The target is a bacterial PPC domain-containing protein.

Target sequence: MEIKEIQKSVFSVRLVKEEEVIQSFTQWASDQKIGFASFQAIGALKEVELGYYDLHKKTFLKKIFKDDLELLSGLGNISWVESKTPFVHFHASLGQRDYAVIGGHVFSAKVAVAFECFVTVYPVKVFKKDDPDIGLKVWNLENCQIF

Starting minibinder: SPNRPVTSDDAQQLLYDAEIALFVLKLMGDDKLVIENTDKFLKKAKKQAKEYKKKLKKQYKKDGNSKDIQKAIKYTKEAEVVLAELEKLLKKLQ

Co-folded model of the target and the binder:
Amino acid sequence: MEIKEIQKSVFSVRLVKEEEVIQSFTQWASDQKIGFASFQAIGALKEVELGYYDLHKKTFLKKIFKDDLELLSGLGNISWVESKTPFVHFHASLGQRDYAVIGGHVFSAKVAVAFECFVTVYPVKVFKKDDPDIGLKVWNLENCQIF
Amino acid sequence: SPNRPVTSDDAQQLLYDAEIALFVLKLMGDDKLVIENTDKFLKKAKKQAKEYKKKLKKQYKKDGNSKDIQKAIKYTKEAEVVLAELEKLLKKLQ
Repeated sequence: MEIKEIQKSVFSVRLVKEEEVIQSFTQWASDQKIGFASFQAIGALKEVELGYYDLHKKTFLKKIFKDDLELLSGLGNISWVESKTPFVHFHASLGQRDYAVIGGHVFSAKVAVAFECFVTVYPVKVFKKDDPDIGLKVWNLENCQIF
Repeated sequence: SPNRPVTSDDAQQLLYDAEIALFVLKLMGDDKLVIENTDKFLKKAKKQAKEYKKKLKKQYKKDGNSKDIQKAIKYTKEAEVVLAELEKLLKKLQ
């Protein structure tokens, strides 16, 4: 993982082949104590575990895509669960070999070729709270810590 | 509540919030609003650290073998070190 602050609170981040996206960003946020961030990326991923949230069942439908996929758009944010664990929330649009597009919530993904990302860090710590109506953790913006 | 015991989770949150504040101030310490909000956080966090120390001293006397109390004391001490560093940086920027 290569990281450079390119302007105030904005970082360029590059992952290399075989690095896992979710774990890499979680570790970085934990080590640096990043309280709240947004990021966007392009590249190529493999072994991508995608999810679709079934609101009726309150569960994720999951599928692993083993092939190399073009990362057409990766959008994410970093916040905190239980006040002591960073949470990397990442959704992707992925191009297949036949140029069809798939996507969803990314549970895990390895870098297949390249991963190039901009990260913006905000002067805030945001926690996630349980939302029983949807069965997911969501941002608690009412009780965030602003710096 | 004033009589609720301090847990290791409480102390760890104070430590992590102090570390986040320090990182934010290092990144954005030329922003007047960030300086002001960090100063407000520092004052609140220092008061909370003093309260945690006082409560944990009493809790330790009652149960000095508790792993949770020992961790809470450790995290509170680490938080005070980070808060002192934060205060030093704020004084330089103000």

All structures and binding effects here are computed predictions, not laboratory measurements.

The first mutant puts glycine in place of Ala21 and arginine in place of Leu27, both in the binder's first helix. Predicted affinity hardly moves, and the start remains the running best. Gly21 mostly loses touch with target Phe147, while position 27 trades hydrophobic contact with target Phe11 and Val121 for a salt bridge to Glu5. Binder Phe23 picks up the abandoned pair, perhaps compensating.

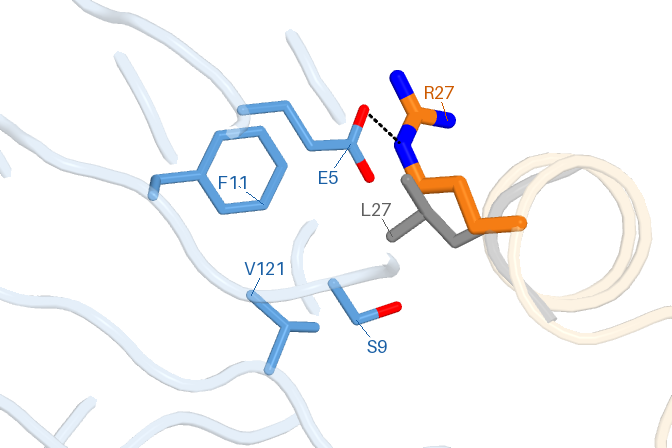
Arginine in place of Leu27 near target Glu5, Phe11 and Val121, with the old side chain gray, the new one orange and target residues blue. In every panel, a dashed line is a polar contact in that particular model; some don't hold up in repeat predictions, and the text doesn't count them.

Tryptophan in place of Val24 in the first helix, with glutamine in place of Asp30 in the following loop, is predicted to weaken binding greatly. No reliable bound arrangement emerges. Val24 sat against target Pro123 and Phe147, where tryptophan may be too bulky, and neutral glutamine cannot reproduce Asp30's salt bridge to target Lys8.

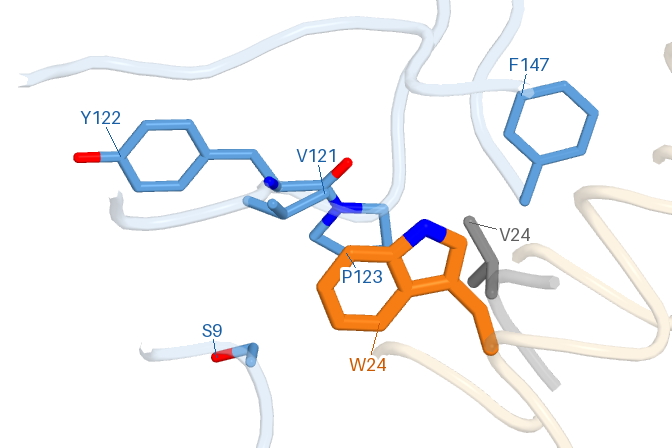
Tryptophan in place of Val24, near target Pro123 and Phe147.

With glutamine in place of Glu19 in the first helix and lysine in place of Thr38 in the second, predicted affinity is far lower. The model cannot place this binder with confidence. Glu19 lay against target Lys33 and Thr38 only grazed Phe147; both swaps add net positive charge, which may suit this lysine-rich surface poorly.

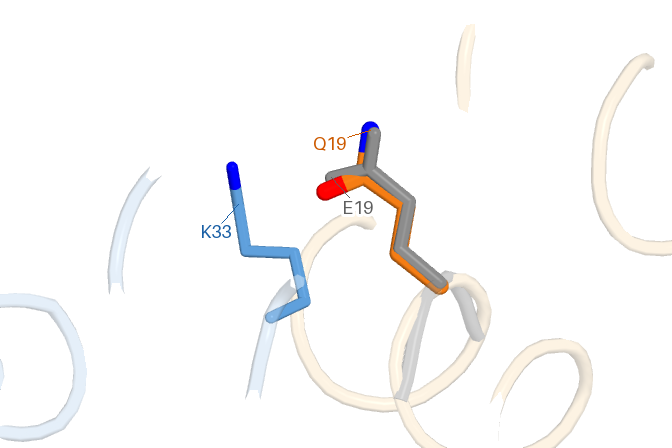
Glutamine in place of Glu19, overlaid on the earlier design's pose beside target Lys33.

Leucine in place of Ile20 in the first helix, plus phenylalanine in place of loop residue Met28, comes out behind in the prediction. Leucine keeps target Lys33, Lys125 and Phe147 but loses Gly35 and Trp80, suggesting that branching matters here. Phe28 retains methionine's partners. Despite new hydrogen bonds elsewhere, binder Tyr16 loses target Trp80 and binder Phe41 loses Phe147.

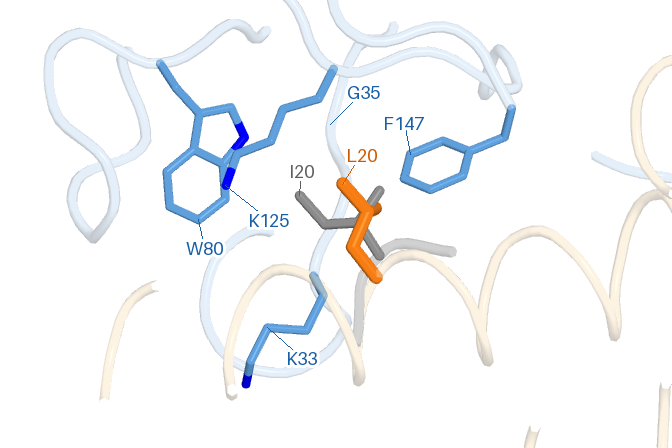
Leucine in place of Ile20, among target Lys33, Gly35, Trp80, Lys125 and Phe147.

Alanine in place of Tyr16 and methionine in place of Ile20 are together computed to be highly unfavorable. The binder's placement becomes uncertain. These neighbors on the first helix both covered target Lys33 and Trp80, and a methyl group and a flexible chain probably make a poorer cover.

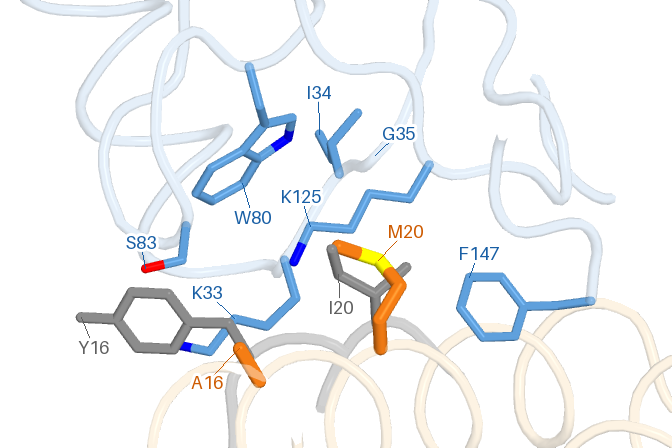
Alanine in place of Tyr16 and methionine in place of Ile20, near target Lys33 and Trp80.

The next mutant has glutamate in place of Asp30 and, in the second helix, leucine in place of Phe41. Predicted affinity falls sharply, with no dependable docking. Glutamate preserves the charge that paired with target Lys8 but lengthens the side chain, while leucine removes the ring that rested on target Gln145 and Phe147. Either could be responsible.

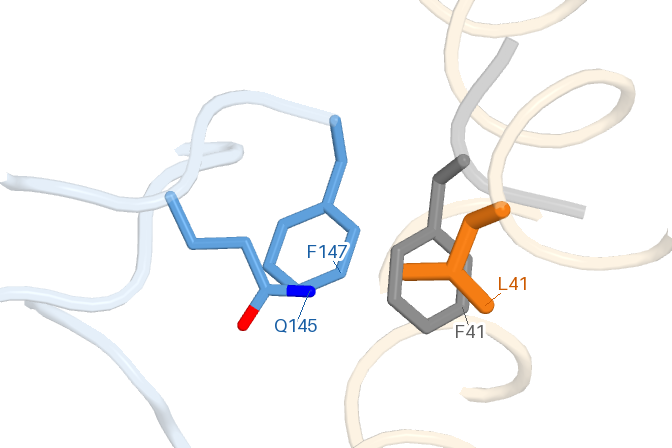
Leucine in place of Phe41, near target Gln145 and Phe147.

Glutamate in place of Gln13 and glutamine in place of Glu19, both in the first helix, are predicted to strengthen binding, and this mutant becomes the running best. Position 13 still meets target Ser83 and position 19 still meets Lys33, so the contacts do not explain the gain. Since Gln19 is tolerated here, Lys38 looks the likelier cause of the earlier setback.

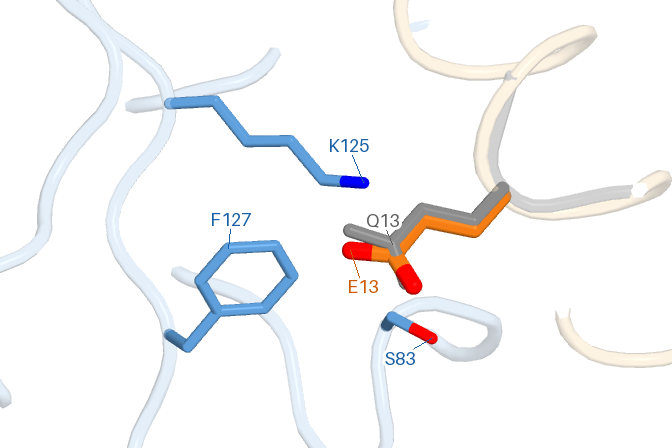
Glutamate in place of Gln13, near target Ser83, Lys125 and Phe127.

Glutamate in place of Asp30, now with tyrosine in place of Asn37 in the second helix, lands far behind in the prediction. Glu30 keeps the salt bridge to target Lys8. Tyr37 still touches target Ile146 and Phe147 but lacks the hydrogen bond that asparagine makes to the Phe147 backbone in the running best, a possible source of the loss.

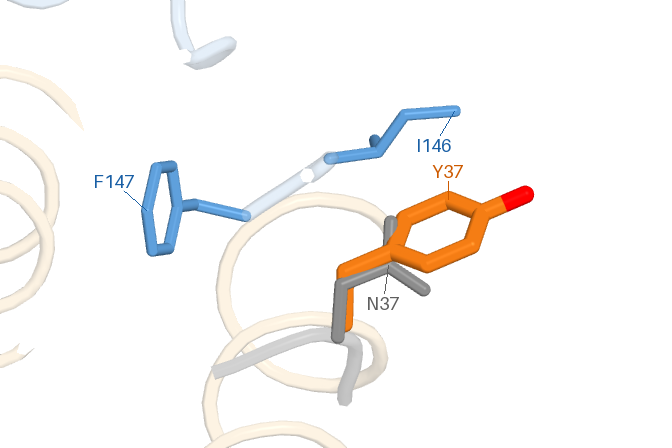
Tyrosine in place of Asn37, beside target Ile146 and Phe147.

Pairing glycine in place of Ala21 with aspartate in place of Thr38 lowers predicted affinity. Gly21 only brushes target Phe147, while Asp38 makes fuller contact than threonine did. A charged group may be a poor neighbor for this nonpolar residue.

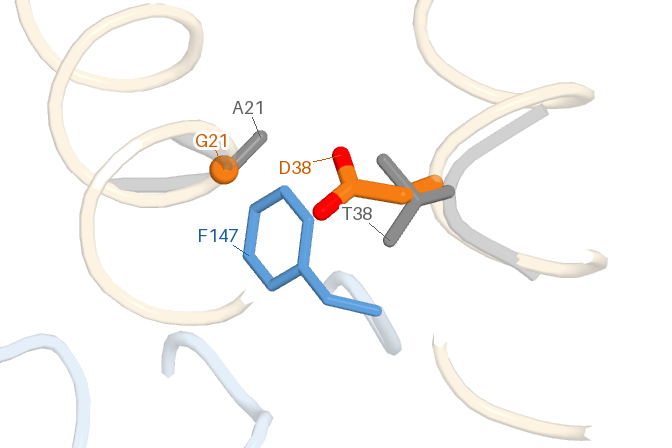
Glycine in place of Ala21 and aspartate in place of Thr38, around target Phe147.

Glycine in place of Ala21, this time with tyrosine in place of Met28, comes out ahead in the prediction, and both swaps join the running best. Tyr28 gives up methionine's contact with target Tyr122, keeps Ser9 and Pro123, and adds hydrogen bonds to Ser9 and the Val121 backbone. Those bonds, which phenylalanine did not make, plausibly explain the gain, though neither swap is tested alone. Gly21 again has little contact with target Phe147.

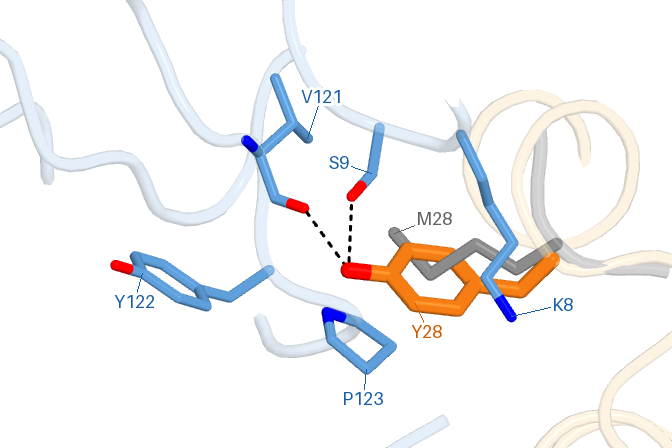
Tyrosine in place of Met28, near target Ser9, Val121 and Pro123.

Glutamate in place of Gln19, with glutamate in place of Lys71 in the third helix, leaves predicted affinity about level, so neither is kept. Glu19 forms a salt bridge to target Lys33, and position 71 has no lasting target contact either way. Position 19 seems flexible about charge, hinting that Glu13 drove the earlier gain.

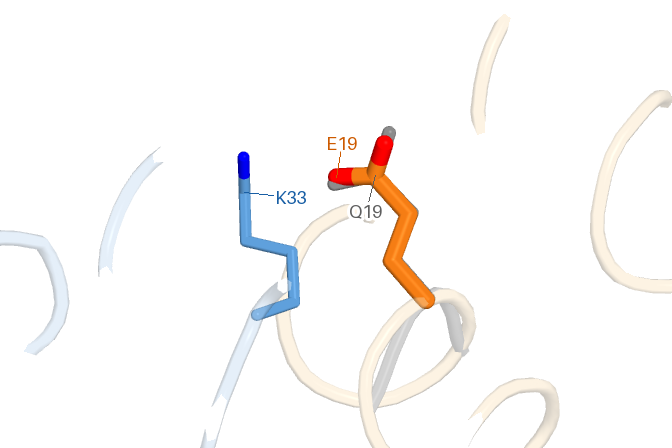
Glutamate in place of Gln19, beside target Lys33.

Predicted binding for glutamine in place of Tyr16 with phenylalanine in place of Val24 is much weaker. The model finds no trustworthy complex. Glutamine removes the ring lying on target Lys33, Trp80 and Lys84, and phenylalanine may crowd valine's space by Pro123 and Phe147.

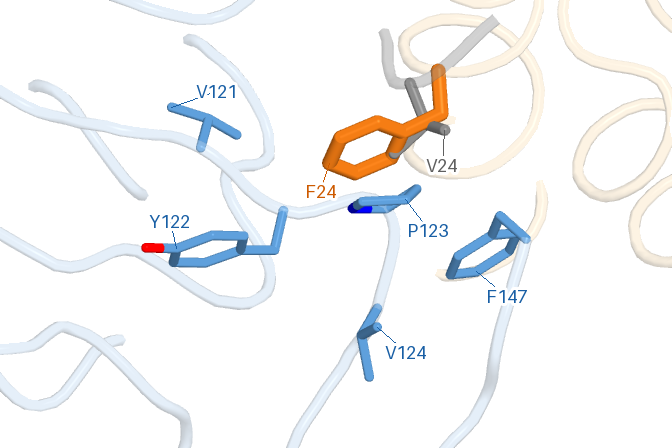
Phenylalanine in place of Val24, near target Pro123 and Phe147.

Valine in place of Leu27, along with alanine in place of Val34 in the second helix, is computed to be strongly unfavorable. Both shorten hydrophobic side chains. Val27 no longer reaches target Val121, and Ala34 loses Pro123 and scarcely meets Phe147. Binder Tyr28 also loses its hydrogen bond to target Ser9, and new contacts from binder Phe23 apparently cannot compensate.

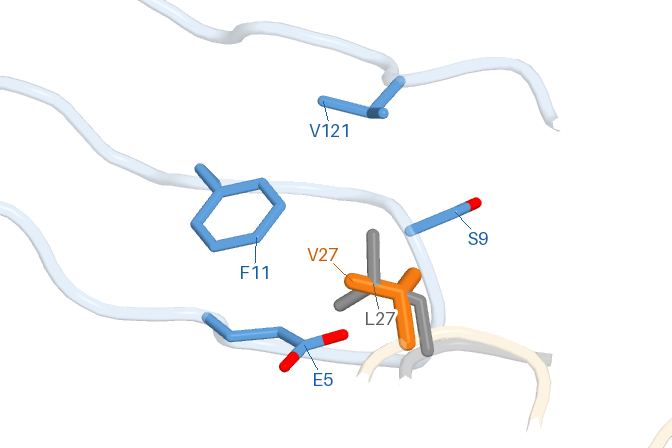
Valine in place of Leu27, near target Ser9, Phe11 and Val121.

A mutant with leucine in place of Val24 and leucine in place of Phe41 trails far behind in the prediction. Its position on the target is unresolved. Both original residues touched target Phe147, so staying hydrophobic seems insufficient without the matching shape.

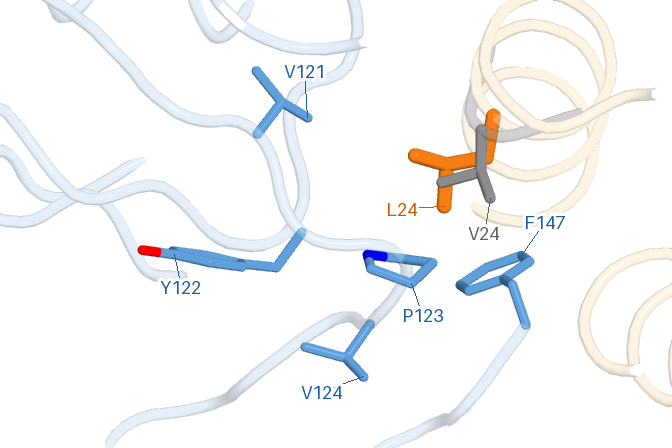
Leucine in place of Val24, near target Pro123 and Phe147.

Histidine in place of Ile20 and asparagine in place of Leu27 bring a steep drop in predicted affinity. No convincing bound structure remains. Both put polar groups where hydrocarbon met the target, at Trp80 and Phe147 for position 20 and at Phe11 and Val121 for position 27.

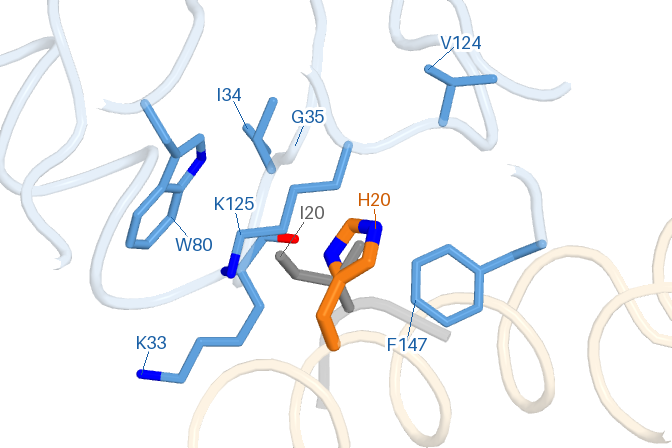
Histidine in place of Ile20, near target Trp80, Lys125 and Phe147.

Asparagine in place of Tyr16, combined with isoleucine in place of Gly21, is predicted to weaken binding severely. Short Asn16 only skims target Lys33, Trp80 and Lys84. Ile21 gains contact with target Phe147, but binder Phe41 loses both that residue and Gln145, perhaps because the added bulk displaces it.

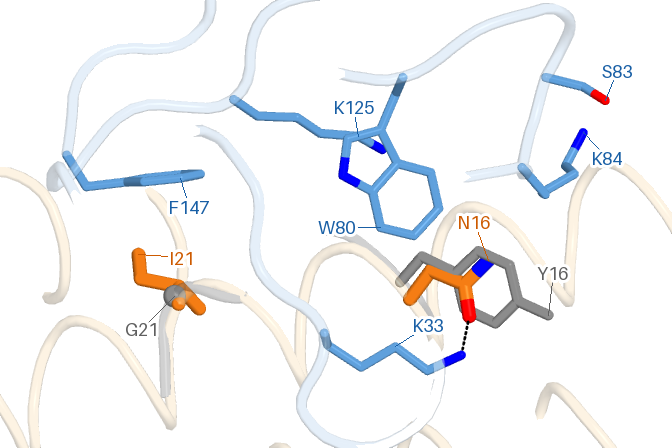
Asparagine in place of Tyr16 and isoleucine in place of Gly21, near target Trp80, Lys84 and Phe147.

With alanine in place of Val24 and leucine in place of Phe41, predicted affinity is much lower. Ala24 still touches target Pro123 and Phe147, and Leu41 still touches Gln145 and Phe147. Unchanged partners leave the loss unexplained, though smaller side chains may fill the space less well.

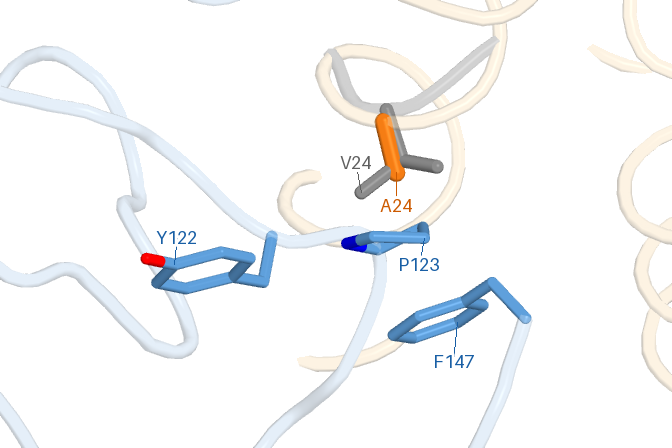
Alanine in place of Val24, beside target Pro123 and Phe147.

Glutamate in place of Tyr16 with arginine in place of Tyr28 is computed to be unfavorable. Glu16 gains a salt bridge to target Lys125 but abandons Lys33, Trp80 and Lys84. Arg28 retains only target Ser9, without tyrosine's hydrogen bonds. Binder Asp9 also loses its salt bridge to target Lys84, and binder Glu13 leaves Ser83.

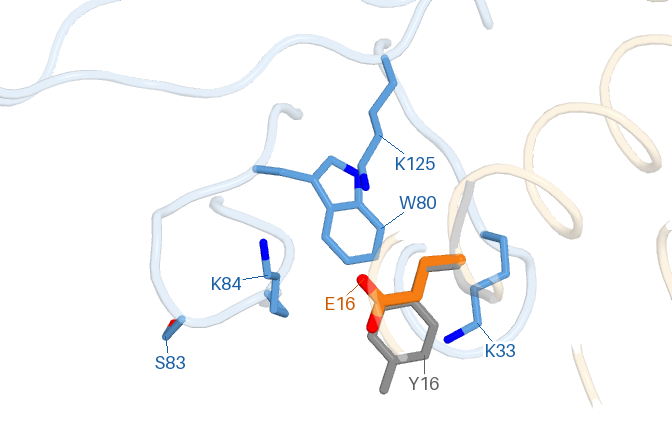
Glutamate in place of Tyr16, near target Lys33, Trp80, Lys84 and Lys125.

The best design overall carries Glu13, Gln19, Gly21 and Tyr28. It is far ahead of the start in the prediction, with a confidently modelled interface.

Final sequence: SPNRPVTSDDAQELLYDAQIGLFVLKLYGDDKLVIENTDKFLKKAKKQAKEYKKKLKKQYKKDGNSKDIQKAIKYTKEAEVVLAELEKLLKKLQ

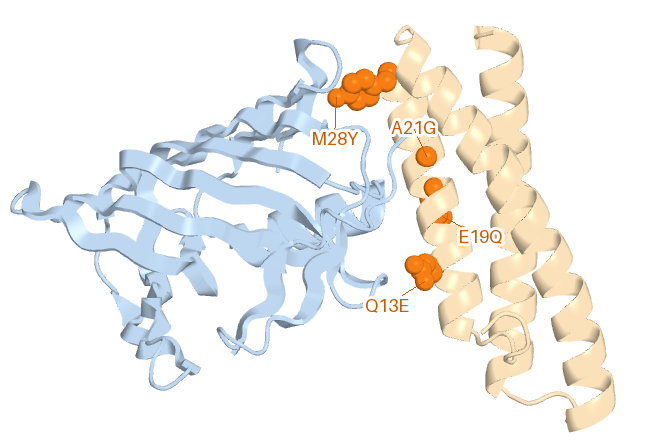
The final complex, with the target pale blue, the binder pale orange and side chains that differ from the start as orange spheres.

Because swaps came in pairs, lessons about single positions are inferences. The predictions favor a closely fitted hydrophobic face on the binder: Tyr16 and Ile20 over target Lys33 and Trp80, Val24 and Val34 against Pro123 and Phe147, Leu27 on Phe11 and Val121, and aromatic Phe41 beside Gln145 and Phe147. In the loop, they favor Tyr28, which combines a ring with hydrogen bonding to target Ser9 and the Val121 backbone.

Around that face, the favored binder has Asp9, Asp17 and Asp30 pairing with target Lys84, Lys125 and Lys8 respectively, glutamate at 13, a small residue at 21 and asparagine at 37. Position 19 accepts glutamine or glutamate. The predictions argue against resizing Val24, shrinking Val34, replacing Ile20, removing the rings at 16 and 41, or putting a charge at 38.